# Nanobody substitutions at the surface of a bacterial HNH endonuclease

A tryptophan flanked by arginines on a helix marks this site on the target, a bacterial HNH endonuclease. All structures here are modelled, and every effect on binding is a judgement computed from the predicted interface, not a measurement.

Target: MEAALQRRVWRRADGRCEYCHLPQAGSQAAFEIDHIVARHHHGRTVPGNLALSCAVCNGYKGPNLTGRDPRSGKITPLFHPRRHKWSYHFRYEGGTRIGRTVIGRTTVGVLRINHP

Starting nanobody: QVQLVESGGGVVQPGRSLRLSCAASGSISSFFHIGWYRQAPGKQRELVASIFTKFDITNYADSVKGRFTISRDNSKNTMYLQMNSLKPEDTAVYYCYAQRKPSGSRGRSLVINYWGQGTQVTVSS

Predicted starting complex, target first:
Amino acid sequence: MEAALQRRVWRRADGRCEYCHLPQAGSQAAFEIDHIVARHHHGRTVPGNLALSCAVCNGYKGPNLTGRDPRSGKITPLFHPRRHKWSYHFRYEGGTRIGRTVIGRTTVGVLRINHP
Amino acid sequence: QVQLVESGGGVVQPGRSLRLSCAASGSISSFFHIGWYRQAPGKQRELVASIFTKFDITNYADSVKGRFTISRDNSKNTMYLQMNSLKPEDTAVYYCYAQRKPSGSRGRSLVINYWGQGTQVTVSS
């Protein structure tokens, strides 16, 4: 019954994790549709609250919406795939994702985006 | 045991076309993700085009959009890459690939990746 919503999420994600941009192709695990605001935090199952996520980002994010900026120590929102622009908060340095902003740095740390 | 066999590579002049084929020894409808990667000398392997089979969603690298078309024929267990308006920067080894989930899997499940041997495409004047 959710097929149309699943199709919409997969199509807009363009084959990539919407947190770290890792492609599904060649990955060791199938990506999943993540609730950005978790359901037990009353997050709705609607296009505005859904993102395609790799296993690593999904696992480390869990129900979290914030984290601690490693530079300032302040509590900071995580990157929101529906509200934020990826290129504003992140850049590539080779294959490494670099946080460009307080949100970007916090997200890289909490989601362990560059871990081996 | 699943094997993927590419064909259709070669040497062509810029502006010309090639069609790559990838024949599978098993049903391609059983894979959730199929497509093509390429790797140029000294470069990282990059996605060219793919199909998510459940929803028939195609994806293309920005560098090939409008020029390349991925397709499949389930009855022949074959996928195709039509490459039009070829440029020197398209020179690479092209690999077909497929991914399958184990039966009964959930989101954390490992996938099985299959790769072809690669076929060389050279675009030079």
């Amino acid at each position: 019954m959710e097929a149309a919503l699943q199709r919409r999420v997969w199509r807009r994600a363009d084959g990539r994790c919407e947190y770290c941009h890792l492609p599904q192709a060649g990955s060791q695990a199938a990506f999943e549709i993540d609730h950005i605001v978790a359901r037990h935090h009353h997050g709705r199952t609607v296009p505005g609250n859904l993102a395609l996520s790799c296993a690593v980002c999904n696992g480390y994010k869990g129900p979290n919406l914030t984290g601690r900026d490693p530079r300032s120590g302040k509590i900071t929102p995580l990157f929101h795939p529906r509200r934020h622009k990826w290129s504003y908060h992140f850049r590539y340095e080779g294959g490494t994702r670099i946080g460009r902003t307080v949100i970007g740095r916090t997200t890289v740390g909490v989601l362990r985006i560059n871990h081996p | 045991q699943v094997q993927l066999v590419e064909s259709g590579g070669g040497v062509v002049q810029p502006g010309r076309s090639l069609r790559l084929s990838c024949a599978a020894s098993g049903s391609i409808s059983s894979f959730f993700h199929i497509g093509w990667y390429r790797q140029a000398p000294g470069k990282q392997r990059e996605l060219v085009a793919s199909i998510f089979t459940k929803f028939d969603i195609t994806n293309y690298a920005d560098s090939v959009k409008g020029r390349f078309t991925i397709s499949r024929d389930n009855s022949k267990n074959t996928m195709y890459l039509q490459m039009n308006s070829l440029k020197p920067e398209d020179t690479a080894v092209y690999y077909c690939y497929a991914q399958r989930k184990p039966s009964g899997s959930r989101g954390r499940s490992l996938v099985i990746n299959y790769w072809g041997q690669g076929t060389q495409v050279t675009v030079s004047s």

Numbering is sequential along each chain, without an antibody scheme. Each round alters the incumbent, the best binder so far.

## Isoleucine 57 to aspartate

Ile57 in CDR2 rests against target Arg7, Trp10 and Arg11. Aspartate is predicted to impair binding severely. No reliable pose emerges, suggesting that nonpolar packing matters more here than a charge complementary to the arginines.

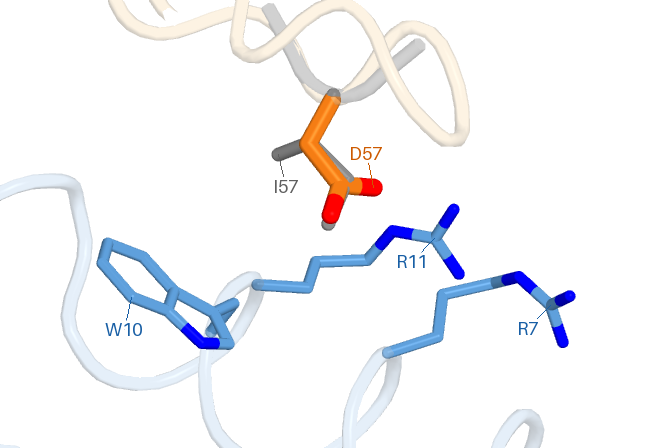
Isoleucine 57 (gray) to aspartate (orange), overlaid on the earlier pose, with target Arg7, Trp10 and Arg11 in blue. Throughout, dashed lines are the polar contacts of just the one model drawn; some don't hold up in repeat predictions, and the text doesn't count them.

## Lysine 54 to leucine

Lys54 in CDR2 only grazes target Gln6. With leucine, computed binding goes down. The binder's placement becomes uncertain, which so marginal a contact does not explain.

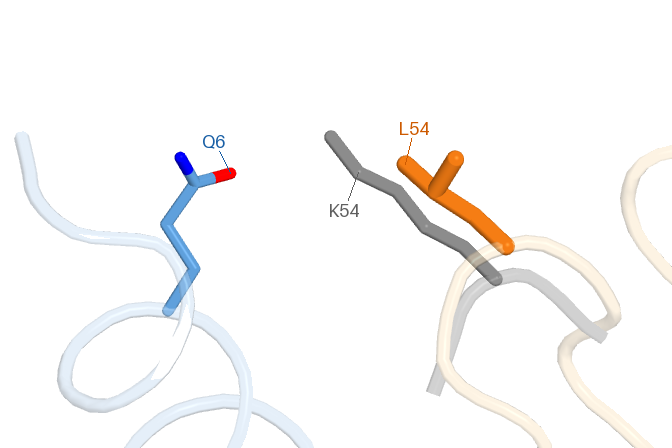
Lysine 54 to leucine, beside target Gln6.

## Glutamine 99 to tyrosine and lysine 101 to leucine

In CDR3, Gln99 hydrogen-bonds to the backbone of target Gln24 and Ser27, while Lys101 contacts target Ala30. The pair scores far below the incumbent and cannot be placed reliably. Losing the glutamine's bonds is a plausible cause, although neither substitution is tested alone.

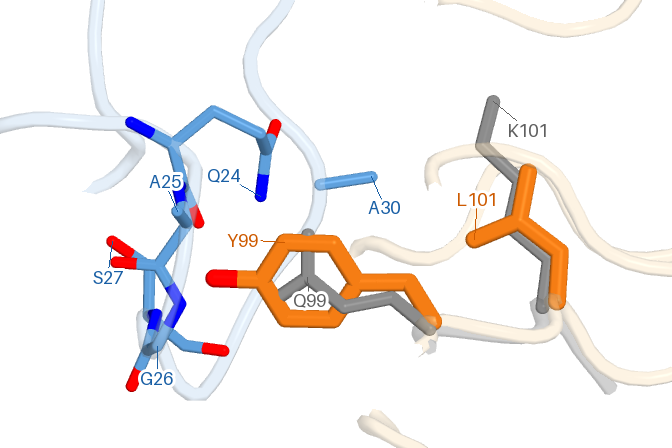
Glutamine 99 to tyrosine and lysine 101 to leucine, overlaid on the earlier pose near target Gln24, Ser27 and Ala30.

## Phenylalanine 32 to tyrosine

Phe32 in CDR1 lies against target Gln24 and Ala30. Tyrosine is expected to enhance affinity and is carried forward. It keeps both contacts and reaches target Trp10, while binder Lys54 gains a hydrogen bond to target Gln6. A hydroxyl-bearing ring probably suits this partly polar surface.

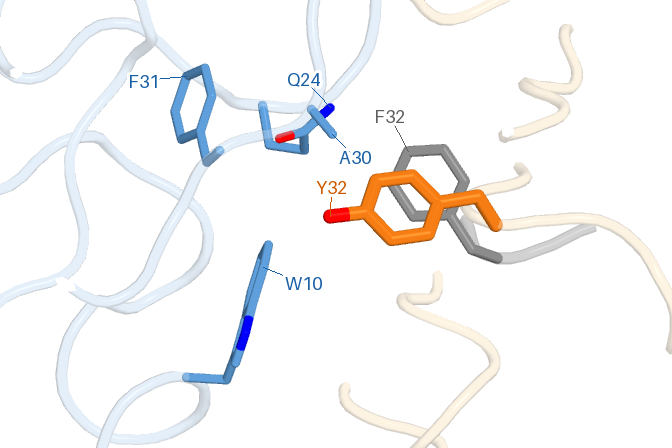
Phenylalanine 32 to tyrosine, among target Trp10, Gln24, Ala30 and Phe31.

## Tyrosine 32 to arginine and phenylalanine 55 to methionine

Binder Tyr32 touches target Trp10, Gln24 and Ala30, and Phe55 in CDR2 covers target Ala3, Gln6, Arg7 and Trp10. Computed binding drops sharply. No dependable pose remains, perhaps because two rings that meet the tryptophan disappear together.

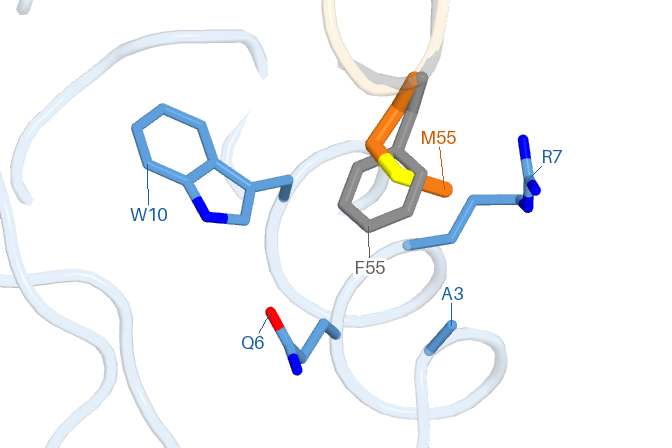
Phenylalanine 55 to methionine, overlaid on the earlier pose against target Ala3, Gln6, Arg7 and Trp10.

## Arginine 108 to tyrosine and valine 111 to leucine

In CDR3, Arg108 hydrogen-bonds with target Glu32 and Ala55, while Val111 lies along target Gln28 to Ala30, pairing backbones with Gln28. The variant outperforms the incumbent in silico and replaces it. The tyrosine contacts target Phe31, Glu32, Cys54 and Ala55 and hydrogen-bonds to Asn58, and the leucine preserves the valine's contacts. Binder Lys101 also gains a salt bridge to target Glu32. Broader aromatic packing may help, but the two contributions cannot be separated.

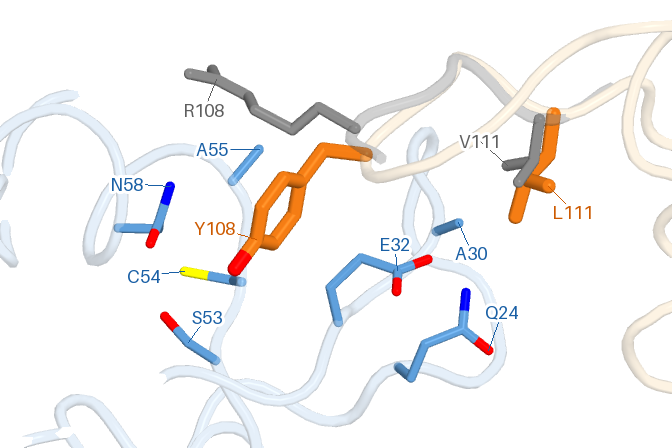
Arginine 108 to tyrosine and valine 111 to leucine, with target Ala30, Glu32, Cys54, Ala55 and Asn58.

## Leucine 110 to asparagine

Leu110 in CDR3 leans on target Gln28. Asparagine scores about level with the incumbent, which stays. It merely brushes target Gln28 and Ala29, so the leucine's packing seems dispensable.

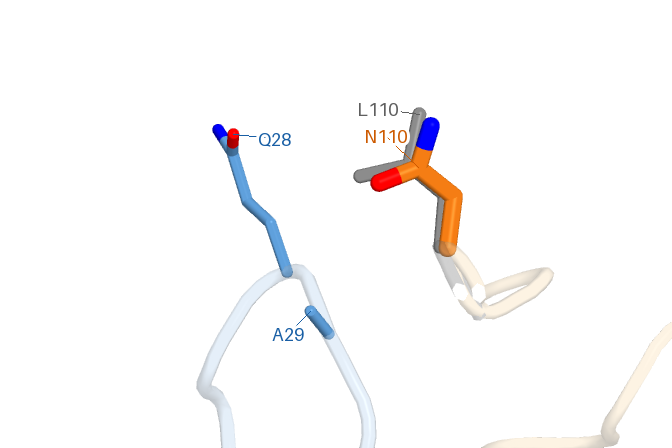
Leucine 110 to asparagine, near target Gln28 and Ala29.

## Phenylalanine 52 to asparagine

Phe52 in CDR2 sits against target Trp10. Asparagine is expected to reduce affinity greatly. The model settles on no clear arrangement, probably because a small amide cannot replace contact between aromatic rings.

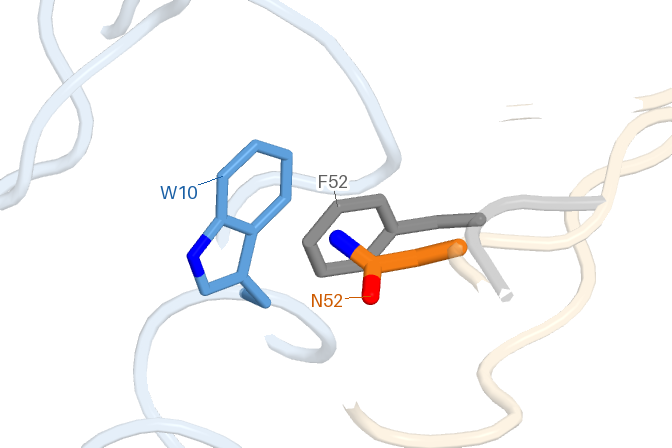
Phenylalanine 52 to asparagine, beside target Trp10.

## Tyrosine 32 to arginine and serine 109 to asparagine

Binder Tyr32 now contacts target Gln24 and Ala30 and hydrogen-bonds to the Phe31 backbone. Ser109 in CDR3 pairs backbones with target Ala30. The combination underperforms in silico. The asparagine keeps that pairing and adds a hydrogen bond to target Glu32, but the arginine makes only glancing contacts and binder Lys101 loses its salt bridge. Loss of the ring is a likely cause, though it is not isolated.

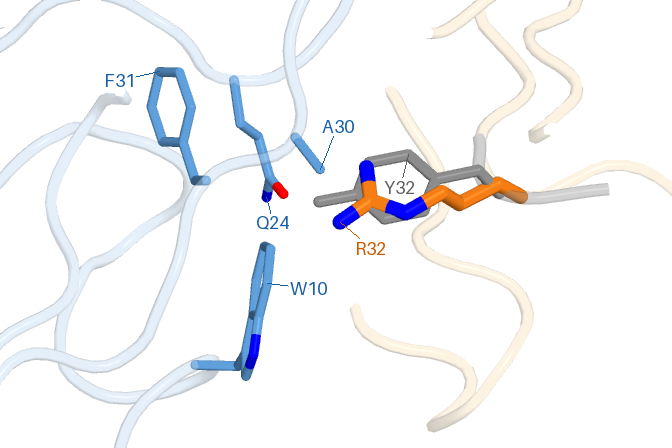
Tyrosine 32 to arginine, among target Trp10, Gln24, Ala30 and Phe31.

## Serine 50 to arginine

Ser50 in CDR2 scarcely reaches target Ala25. Arginine scores far below the incumbent. It hydrogen-bonds to target Gln24, but binder Tyr32, Tyr97 and Tyr108 lose packing against target Gln24, Gly26 and Phe31, respectively. The long side chain may crowd the interface.

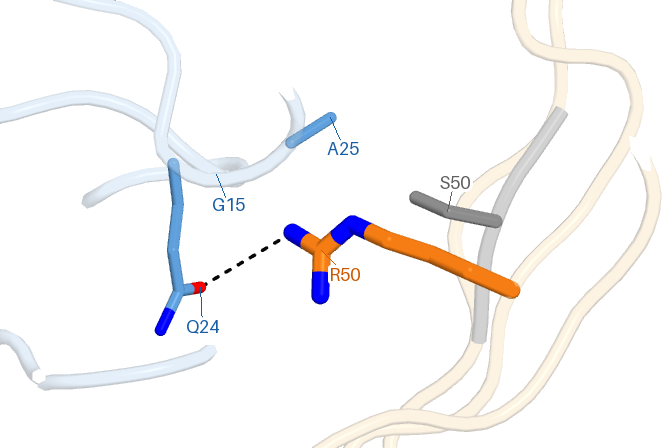
Serine 50 to arginine, near target Gly15, Gln24 and Ala25.

## Leucine 111 to histidine

Binder Leu111 covers target Gln28, Ala29 and Ala30. Histidine is predicted to impair binding strongly and yields no trustworthy pose. Both valine and leucine fit here, so this alanine-rich stretch appears to prefer an aliphatic partner to a polar ring.

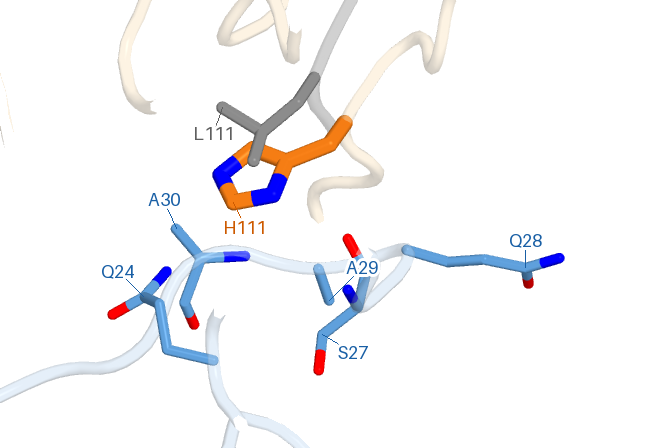
Leucine 111 to histidine, along target Gln28, Ala29 and Ala30.

## Histidine 33 to leucine

His33 in CDR1 contacts target Gln24 and Ala25, hydrogen-bonding to the former. Computed binding goes up with leucine, which is retained. It packs against the same residues, and binder Tyr32 takes over hydrogen bonding to target Gln24. Nonpolar packing may suffice when a neighbour satisfies the glutamine.

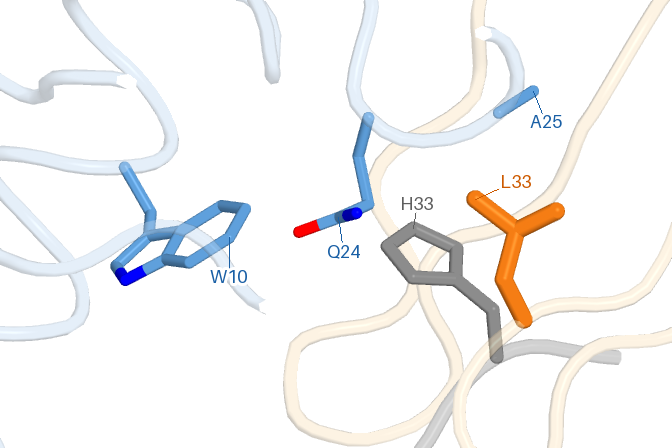
Histidine 33 to leucine, with target Trp10, Gln24 and Ala25.

## Serine 109 to tyrosine

Binder Ser109 shares a backbone hydrogen bond with target Ala30. Tyrosine is expected to reduce affinity. That bond disappears, and neighbouring Tyr108 loses packing against target Phe31, Glu32 and Cys54, suggesting that the bulky ring displaces the loop.

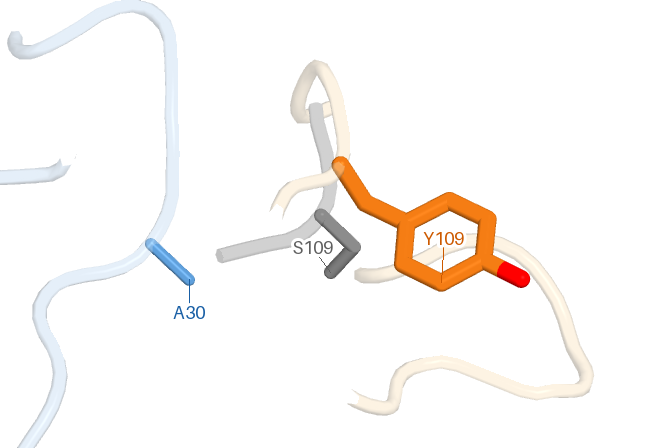
Serine 109 to tyrosine, beside target Ala30.

## Threonine 58 to valine

Thr58 in CDR2 has no consistent contact with the target. Valine leaves computed binding essentially unchanged and is not adopted. It makes no lasting contact either, which probably explains the indifference.

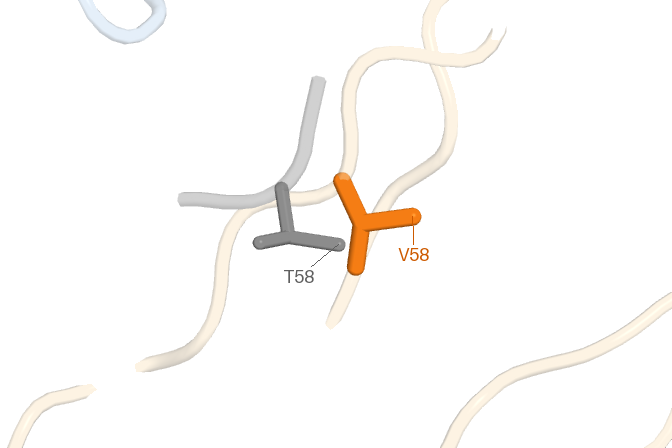
Threonine 58 to valine, with no target residue near enough to draw.

## Isoleucine 57 to valine and glycine 107 to arginine

Binder Ile57 rests on target Trp10 and Arg11, while Gly107 in CDR3 skims target Ala30 and Glu32. The pair is predicted to improve binding and is kept. The valine retains both contacts and adds target Asp14, and the arginine forms salt bridges with target Glu32 and Asp34. Binder Tyr108 trades its hydrogen bond to target Asn58 for one from its backbone to Glu32. Charge complementarity is a plausible explanation, although valine may also contribute.

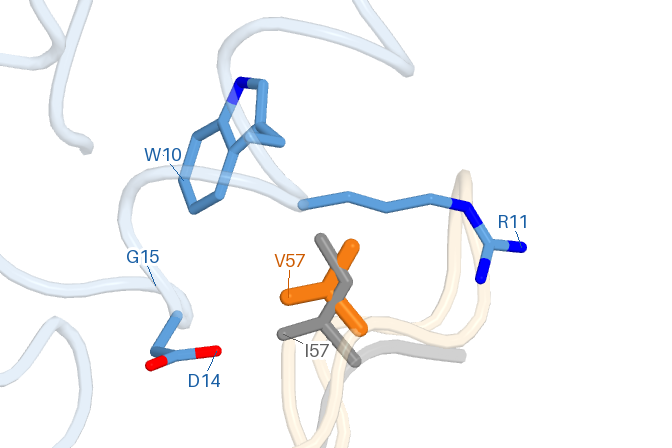
Isoleucine 57 to valine, against target Trp10, Arg11 and Asp14.

## The resulting design

The best design scores far above the start and has a confidently predicted interface. It carries Tyr32, Leu33, Val57, Arg107, Tyr108 and Leu111.

Sequence: QVQLVESGGGVVQPGRSLRLSCAASGSISSFYLIGWYRQAPGKQRELVASIFTKFDVTNYADSVKGRFTISRDNSKNTMYLQMNSLKPEDTAVYYCYAQRKPSGSRRYSLLINYWGQGTQVTVSS

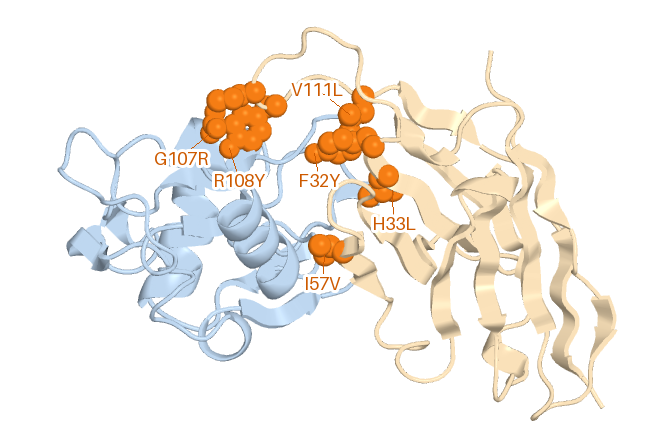
The whole complex, with the target pale blue, the binder pale orange and the substituted side chains as orange spheres.

## What the target asks of a binder

The predictions favor nonpolar cover for target Trp10 and its helix, supplied by binder Phe52, Phe55 and an aliphatic residue at 57. Around target Gln24 and Ala25, they favor binder Tyr32 and Leu33, with Tyr37, Tyr97 and Gln99 hydrogen-bonding to the target backbone. In CDR3, the preferred combination has backbone pairing at 109 and 111, an aliphatic side chain at 111, tyrosine at 108, and arginine at 107 facing target Glu32 and Asp34.

Binder positions 58 and 110 appear tolerant of the substitutions tried. The predictions disfavor polar replacements at 52, 57 and 111, large side chains at 50 and 109, leucine at 54, and the combinations that remove Tyr32 or Gln99.